Interviewer: The target is a ferritin-like diiron domain-containing protein from a Planctomycetota bacterium.

Target sequence: MDKVIELLNKALSIEYSAVIQYCQHSALVQGTDRAVYEEFFNESSEEARGHAKLVSDWIVSLGGVPTIEAANIKQATSVVDMLKQDLETEQEALATYRSAHAAIEGDEPIKFMLEEQIVQEQKDVWEIEKFLEMRQIEVKTKNINLAAND

Starting minibinder: SLERRIEKVEDAEVRVERARRFLDKFADSLSEEDLEELLAIFEEIQDALDELKEIVEDLADDPESVKEFKATMRALKAKINEMGMLIHLIRKRQ

A model of the two together, with the target as the first chain:
Amino acid sequence: MDKVIELLNKALSIEYSAVIQYCQHSALVQGTDRAVYEEFFNESSEEARGHAKLVSDWIVSLGGVPTIEAANIKQATSVVDMLKQDLETEQEALATYRSAHAAIEGDEPIKFMLEEQIVQEQKDVWEIEKFLEMRQIEVKTKNINLAAND
Amino acid sequence: SLERRIEKVEDAEVRVERARRFLDKFADSLSEEDLEELLAIFEEIQDALDELKEIVEDLADDPESVKEFKATMRALKAKINEMGMLIHLIRKRQ
Repeated sequence: MDKVIELLNKALSIEYSAVIQYCQHSALVQGTDRAVYEEFFNESSEEARGHAKLVSDWIVSLGGVPTIEAANIKQATSVVDMLKQDLETEQEALATYRSAHAAIEGDEPIKFMLEEQIVQEQKDVWEIEKFLEMRQIEVKTKNINLAAND
Repeated sequence: SLERRIEKVEDAEVRVERARRFLDKFADSLSEEDLEELLAIFEEIQDALDELKEIVEDLADDPESVKEFKATMRALKAKINEMGMLIHLIRKRQ
């Protein structure tokens, strides 16, 4: 049980960092990128806040105290770097929830709720990976055009 | 987009069905009072899902309809968690 609470507090700290990180990314994105990404970043910040509340309630129900510490908050000004930072954060959250699921024994309701969270985190990872693939294609096309003009 | 919201409703349907199966797993071991309380929570979950379906069926794409869809989806997810938490707490009490 103590190991489960420790892992849930790690996940909570990552969710707190995501709230701030995505909020900053939504505010900083500019130009044509803003039309595409601002809402995604803003919604991702709101989603992370919801996840933080959920995990905090789980920790309390298990007899623990939810952390007030946030994990490392990353900063970037380009959309590609923002997406890379956000992918790393989502991957860390996913791994942490999977570890908590593996550590829990005999509490079927907590396992049920963790499985719901793991599916959500996996979908979040895939979505950012898709955005990064689209940006990689755009960057490659731009570099070819610049070379042709030179 | 409407296609993305349809996909989210389909995901919500699966999630609600999974939540019902989980509740049913414990139904025989619950007091009548506890089961009534859990079924009341599940009715709210079903009502939220029905509301999501209505919004999508109306093909509403205006900003207010999008806000309502997002708020209802959040409420649905929060209620599923509330059901799981109540089952957890009931089992700890025993």

Designer: All structures and mutation effects here are inferred from computer predictions, not measured.

Interviewer: Does mutating the binder's arginine 15 to lysine, asparagine 81 to tryptophan and leucine 89 to serine undermine the starting design?

Designer: Yes, predicted binding falls. Lys15, on helix 1, keeps the salt bridge to the target's Glu116, and Ser89 gives up only a marginal contact. On helix 3, Trp81 rests against the target's Leu54, Trp58 and Met113 but loses asparagine's hydrogen bond to Trp58, a possible cost. The start remains the current lead.

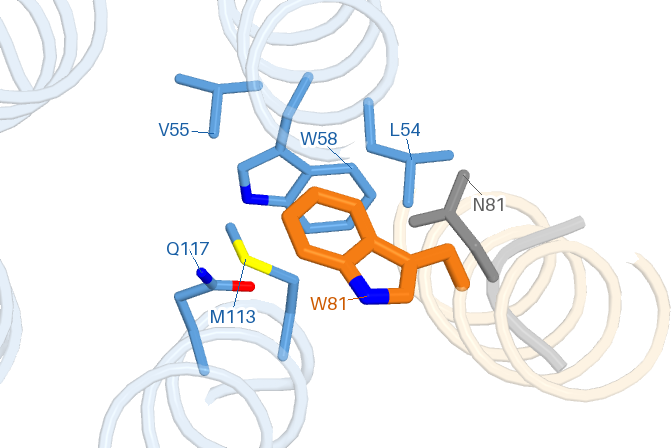
Asparagine 81 to tryptophan, with the old side chain gray, the new one orange and target residues, including Leu54, Trp58 and Met113, blue. These views use one predicted model apiece and draw its polar contacts as dashes; only those that persist from model to model count as bonds in the text.

Interviewer: Do alanine 19 to glycine, leucine 89 to phenylalanine and lysine 92 to arginine leave binding unchanged?

Designer: No, modelled binding goes down. Phe89 leans on the target's Ser61, but Arg92 loses lysine's hydrogen bond to that serine's backbone, and the binder's Met85 slips off the target's Asp57 and Trp58. Glycine may also loosen helix 1.

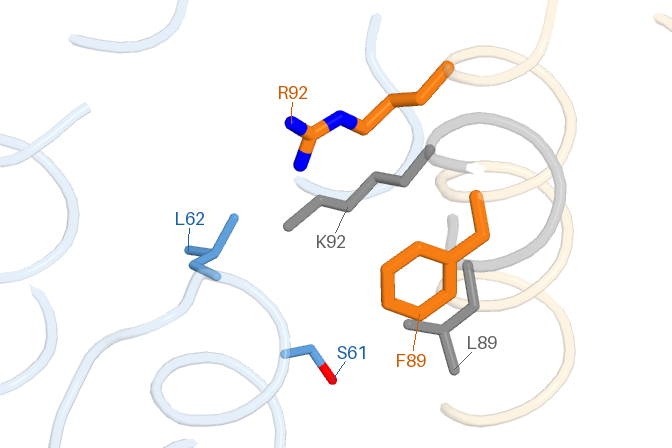
Lysine 92 to arginine and leucine 89 to phenylalanine, near target Ser61 and Leu62.

Interviewer: Is binding lost with arginine 74 to methionine, asparagine 81 to glutamine and glycine 84 to aspartate?

Designer: Yes, it is predicted to decline. Gln81 still hydrogen bonds to the target's Trp58, but Met74 loses the salt bridge to its Glu46. Asp84 puts a charge against the target's nonpolar Pro109, which may be unfavorable.

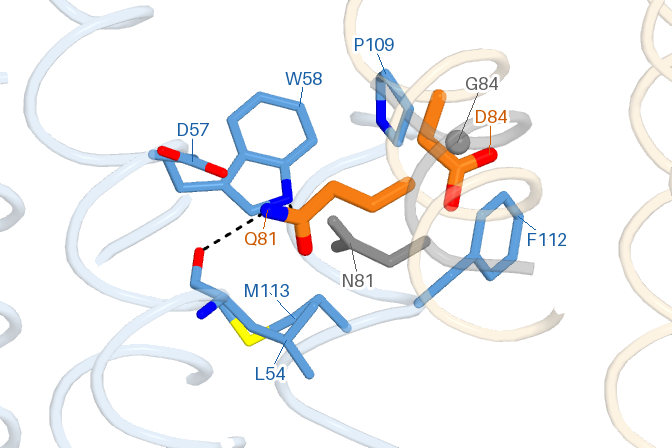
Asparagine 81 to glutamine and glycine 84 to aspartate, near target Leu54, Trp58 and Pro109.

Interviewer: Is arginine 18 to leucine predicted to improve on the current lead?

Designer: No, it's a step backward. From helix 1, Arg18 lies against the target's Phe112 and forms salt bridges with its Glu115 and Glu116. Leucine only grazes the ring, suggesting this site needs both reach and positive charge.

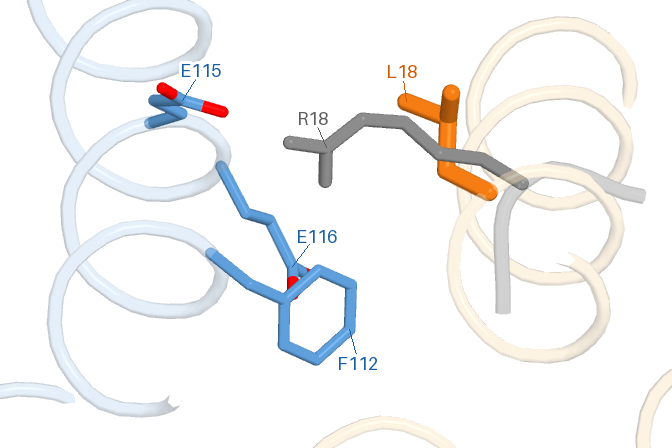
Arginine 18 to leucine, near target Phe112, Glu115 and Glu116.

Interviewer: Do phenylalanine 22 to leucine, phenylalanine 26 to valine and arginine 91 to glutamate make a better binder?

Designer: No, the designs are predicted to be on par. Leu22 keeps the target's Phe112 but leaves its Glu108 and Pro109, Val26 also leaves Glu108, and position 91 stays peripheral. Those aromatic contacts from helix 1 look dispensable.

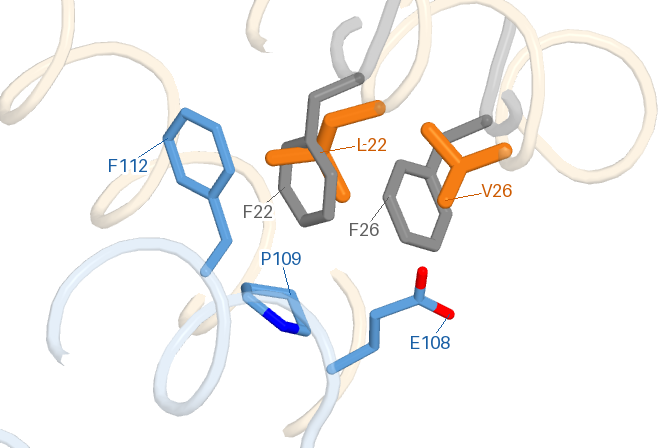
Phenylalanine 22 to leucine and phenylalanine 26 to valine, near target Glu108, Pro109 and Phe112.

Interviewer: Do arginine 4 to leucine, phenylalanine 26 to valine and isoleucine 80 to leucine undermine the current lead?

Designer: Yes, predicted binding weakens. Position 4 loses its salt bridge to the target's Glu127, while 26 and 80 lose touch with the target's Glu108 and Phe112, respectively. Since the previous design tolerates Val26, the other mutations are likelier causes.

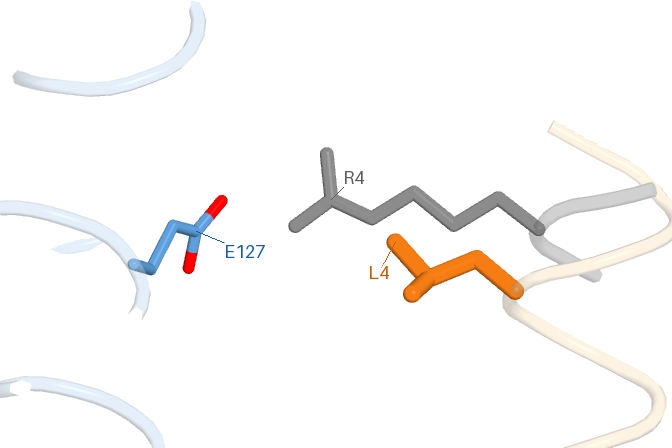
Arginine 4 to leucine, near target Glu127.

Interviewer: Do arginine 15 to glycine, phenylalanine 22 to leucine and aspartate 28 to glutamate leave binding unchanged?

Designer: Yes, essentially, in the prediction. Leu22 keeps phenylalanine's partners, and position 28 stays off the interface. Gly15 gives up the salt bridge to the target's Glu116, so that pairing seems nonessential.

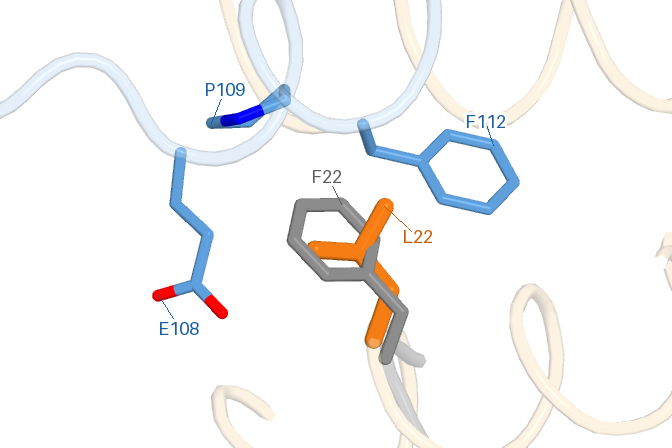
Phenylalanine 22 to leucine, near target Glu108, Pro109 and Phe112.

Interviewer: Is binding lost with arginine 4 to glutamine, methionine 85 to asparagine and arginine 91 to phenylalanine?

Designer: Yes, predicted binding drops sharply, and no reliable bound arrangement emerges. In the current lead, Met85 covers the target's Asp57, Trp58, Ser61 and Met113, and Arg4 pairs with the target's Glu127. Short, polar asparagine may fill methionine's place poorly, though the mutations can't be separated.

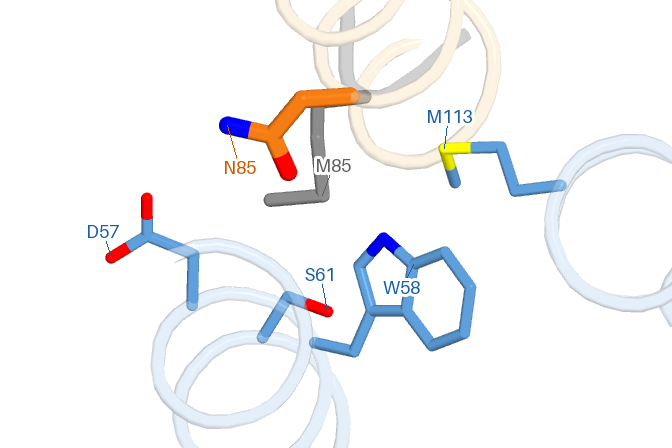
Methionine 85 to asparagine, overlaid on the earlier design's pose, near target Asp57, Trp58, Ser61 and Met113.

Interviewer: Are phenylalanine 22 to leucine, lysine 70 to methionine and arginine 74 to lysine a predicted improvement?

Designer: No, the result is roughly equal. Leu22 holds on to the target's Phe112, while helix 3 loses its salt bridges to the target's Glu39, Glu43 and Glu46. Either these add little, or new contacts compensate, such as a hydrogen bond from binder His88 to target Ser61.

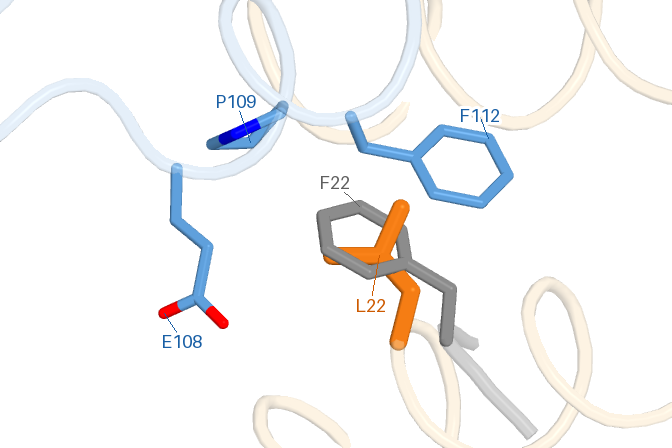
Phenylalanine 22 to leucine, beside target Glu108, Pro109 and Phe112.

Interviewer: Do aspartate 11 to tyrosine, phenylalanine 22 to isoleucine and asparagine 81 to methionine make a better binder?

Designer: No, it is predicted to be far poorer, with a placement too uncertain to read contacts from. Removing Asp11's salt bridge to the target's Lys123 and Asn81's hydrogen bond to its Trp58 could contribute, as could tyrosine's bulk.

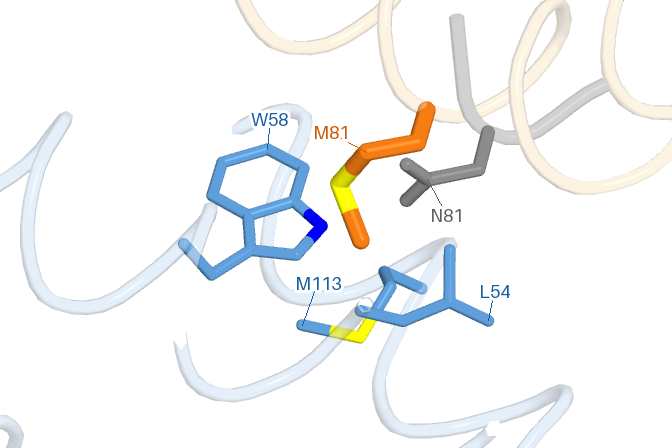
Asparagine 81 to methionine, near target Leu54, Trp58 and Met113.

Interviewer: Do phenylalanine 22 to isoleucine, glutamate 54 to aspartate and lysine 70 to arginine undermine what the current lead does well?

Designer: No, they are predicted to build on it, and this design becomes the current lead. Arg70 keeps lysine's salt bridges to the target's Glu39 and Glu43, and Asp54, on helix 2, stays off the interface. Ile22 touches only the target's Phe112, which the binder's Ala19 now also meets, while the binder's Asn81 adds a hydrogen bond to the backbone of target Leu54. The fit may be snugger, but no single mutation can take the credit.

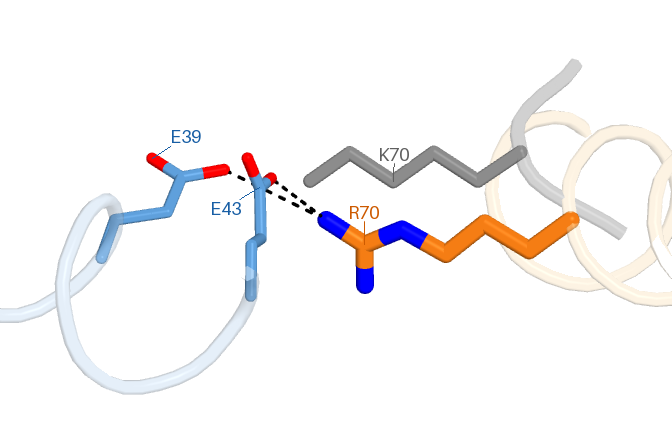
Lysine 70 to arginine, near target Glu39 and Glu43.

Interviewer: Does leucine 86 to aspartate leave binding unchanged?

Designer: No, computed binding goes down. Neither residue holds a target contact, yet the binder's Arg18, Ala19 and Ile80 all come away from the target's Phe112. A charge here may disturb how the binder's helices sit together.

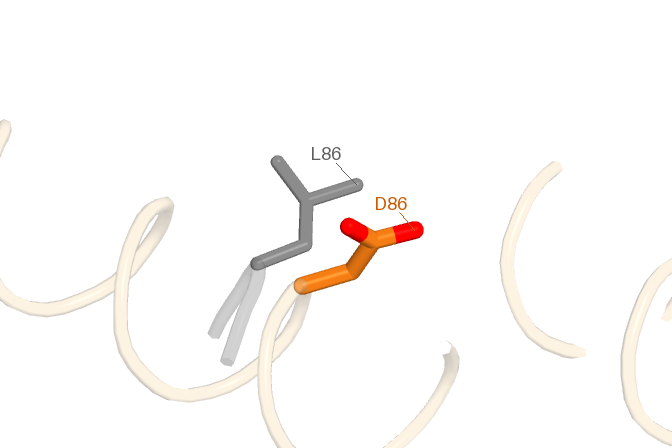
Leucine 86 to aspartate, with no target residue close enough to draw.

Interviewer: Is binding lost with arginine 15 to tyrosine, lysine 25 to arginine and phenylalanine 26 to isoleucine?

Designer: Yes, the predicted decline is large. Tyr15 lies against the target's Phe112 and Glu116 without a salt bridge, Arg25 switches from the target's Asp107 to Glu108, and Ile26 leaves the target's Asp107 and Pro109. Since an earlier design tolerates Gly15, tyrosine's bulk or the altered loop contacts seem likelier causes than lost charge alone.

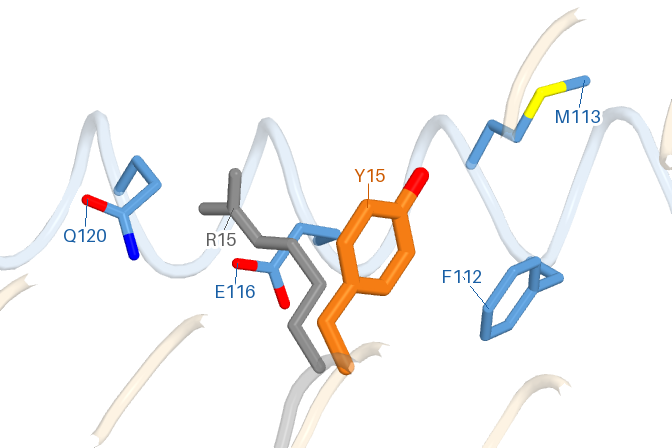
Arginine 15 to tyrosine, near target Phe112, Met113, Glu116 and Gln120.

Interviewer: Is asparagine 81 to tyrosine predicted to be an improvement?

Designer: No, a step backward. Tyrosine reaches further, to the target's Met113, Glu116 and Gln117, but sacrifices the hydrogen bonds to its Leu54 backbone and Trp58. A compact polar fit apparently matters more here than wider contact.

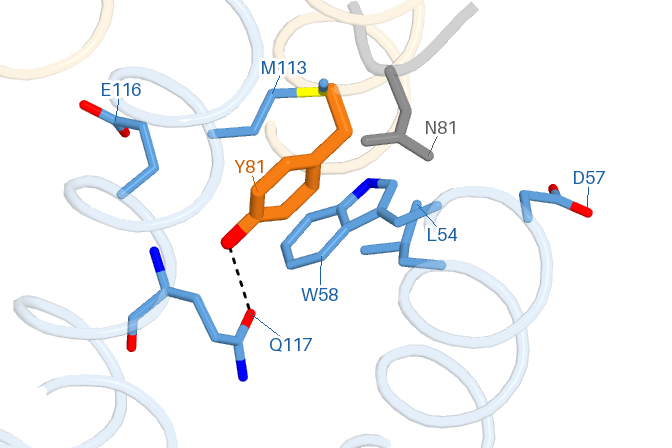
Asparagine 81 to tyrosine, near target Leu54, Trp58, Met113 and Gln117.

Interviewer: Does methionine 85 to leucine make a better binder?

Designer: No, predictions put them on par, so methionine stays. Leucine keeps contact with the target's Asp57 and Trp58, though not Ser61, and seems an adequate hydrophobic substitute.

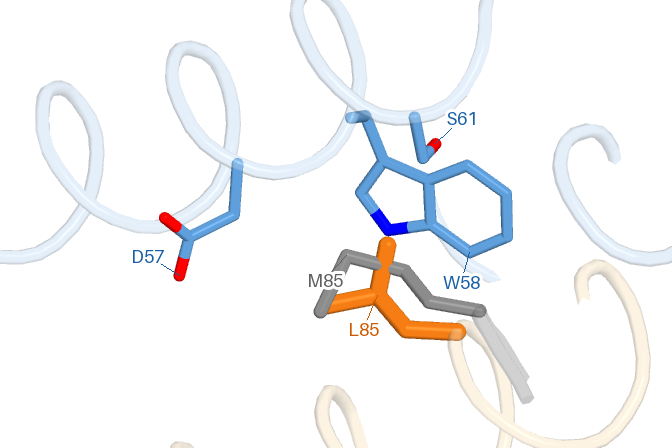
Methionine 85 to leucine, near target Asp57, Trp58 and Ser61.

Interviewer: Does methionine 85 to isoleucine undermine the current lead?

Designer: No, predicted binding improves, and Ile85 is carried forward. Like methionine, it meets the target's Asp57, Trp58 and Ser61, so the contacts don't explain the gain. Its less flexible, branched side chain may fit that surface better.

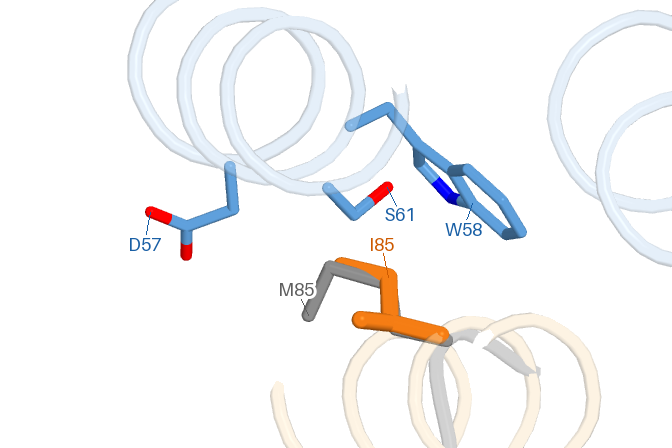
Methionine 85 to isoleucine, near target Asp57, Trp58 and Ser61.

Interviewer: Does aspartate 11 to serine leave binding unchanged?

Designer: Yes, modelled binding is about the same, and Asp11 stays. Serine merely brushes the target's Lys123, suggesting aspartate's salt bridge there adds little.

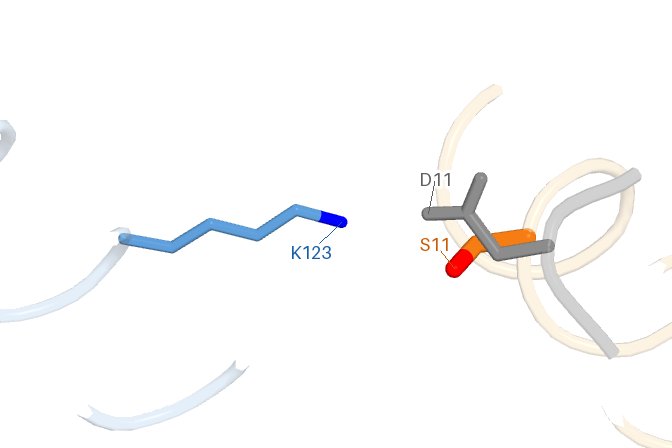
Aspartate 11 to serine, near target Lys123.

Interviewer: Is binding lost with leucine 49 to valine, glutamate 57 to leucine and methionine 73 to lysine?

Designer: Yes, it is expected to decline. These positions on binder helices 2 and 3 have no lasting contact with the target before or after, so the interface offers no explanation. The binder's own fold may suffer.

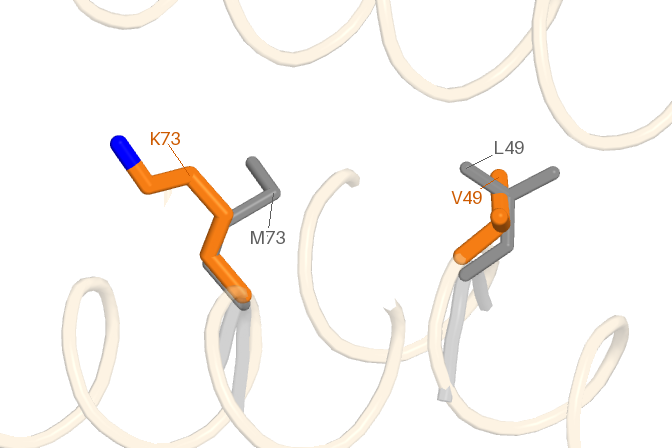
Methionine 73 to lysine and leucine 49 to valine, with no target residue close enough to draw.

Interviewer: Which design comes out best overall?

Designer: The one combining phenylalanine 22 to isoleucine, glutamate 54 to aspartate, lysine 70 to arginine and methionine 85 to isoleucine. It is predicted to bind far better than the start, with a confidently modelled interface.

Final sequence: SLERRIEKVEDAEVRVERARRILDKFADSLSEEDLEELLAIFEEIQDALDELKDIVEDLADDPESVKEFRATMRALKAKINEMGILIHLIRKRQ

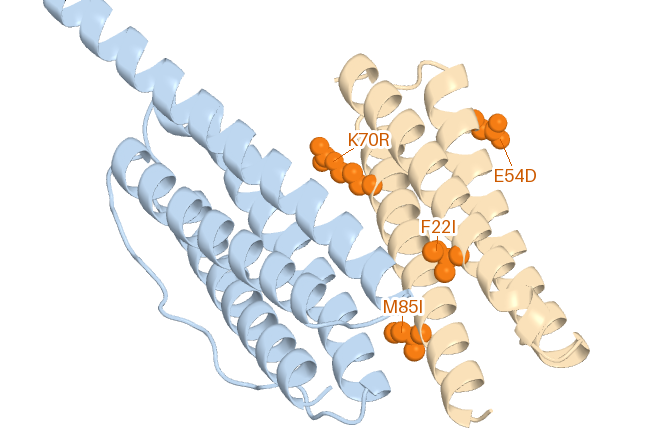
The final complex, with the target pale blue, the binder pale orange and side chains that differ from the start as orange spheres.

Interviewer: What does this target want from a binder?

Designer: The predictions favor nonpolar cover for the target's Phe112, supplied by the binder's Ala19, Ile22 and Ile80, alongside a long, positive Arg18 reaching the target's Glu115 and Glu116. Around the target's Trp58, they favor a small hydrogen-bonding asparagine at binder position 81 and a hydrophobic residue at 85, with isoleucine the best tried.

The binder's Arg4, Arg15, Lys25, Arg70 and Arg91 complement acidic target residues, although the salt bridges from 15 and 70, like that from Asp11, appear expendable.

The predictions argue against leucine at 18, larger residues at 81 and, less certainly, a polar residue at 85 or an aromatic one at 15. They also favor keeping charge out of hydrophobic binder positions such as Leu86, even where these never grip the target.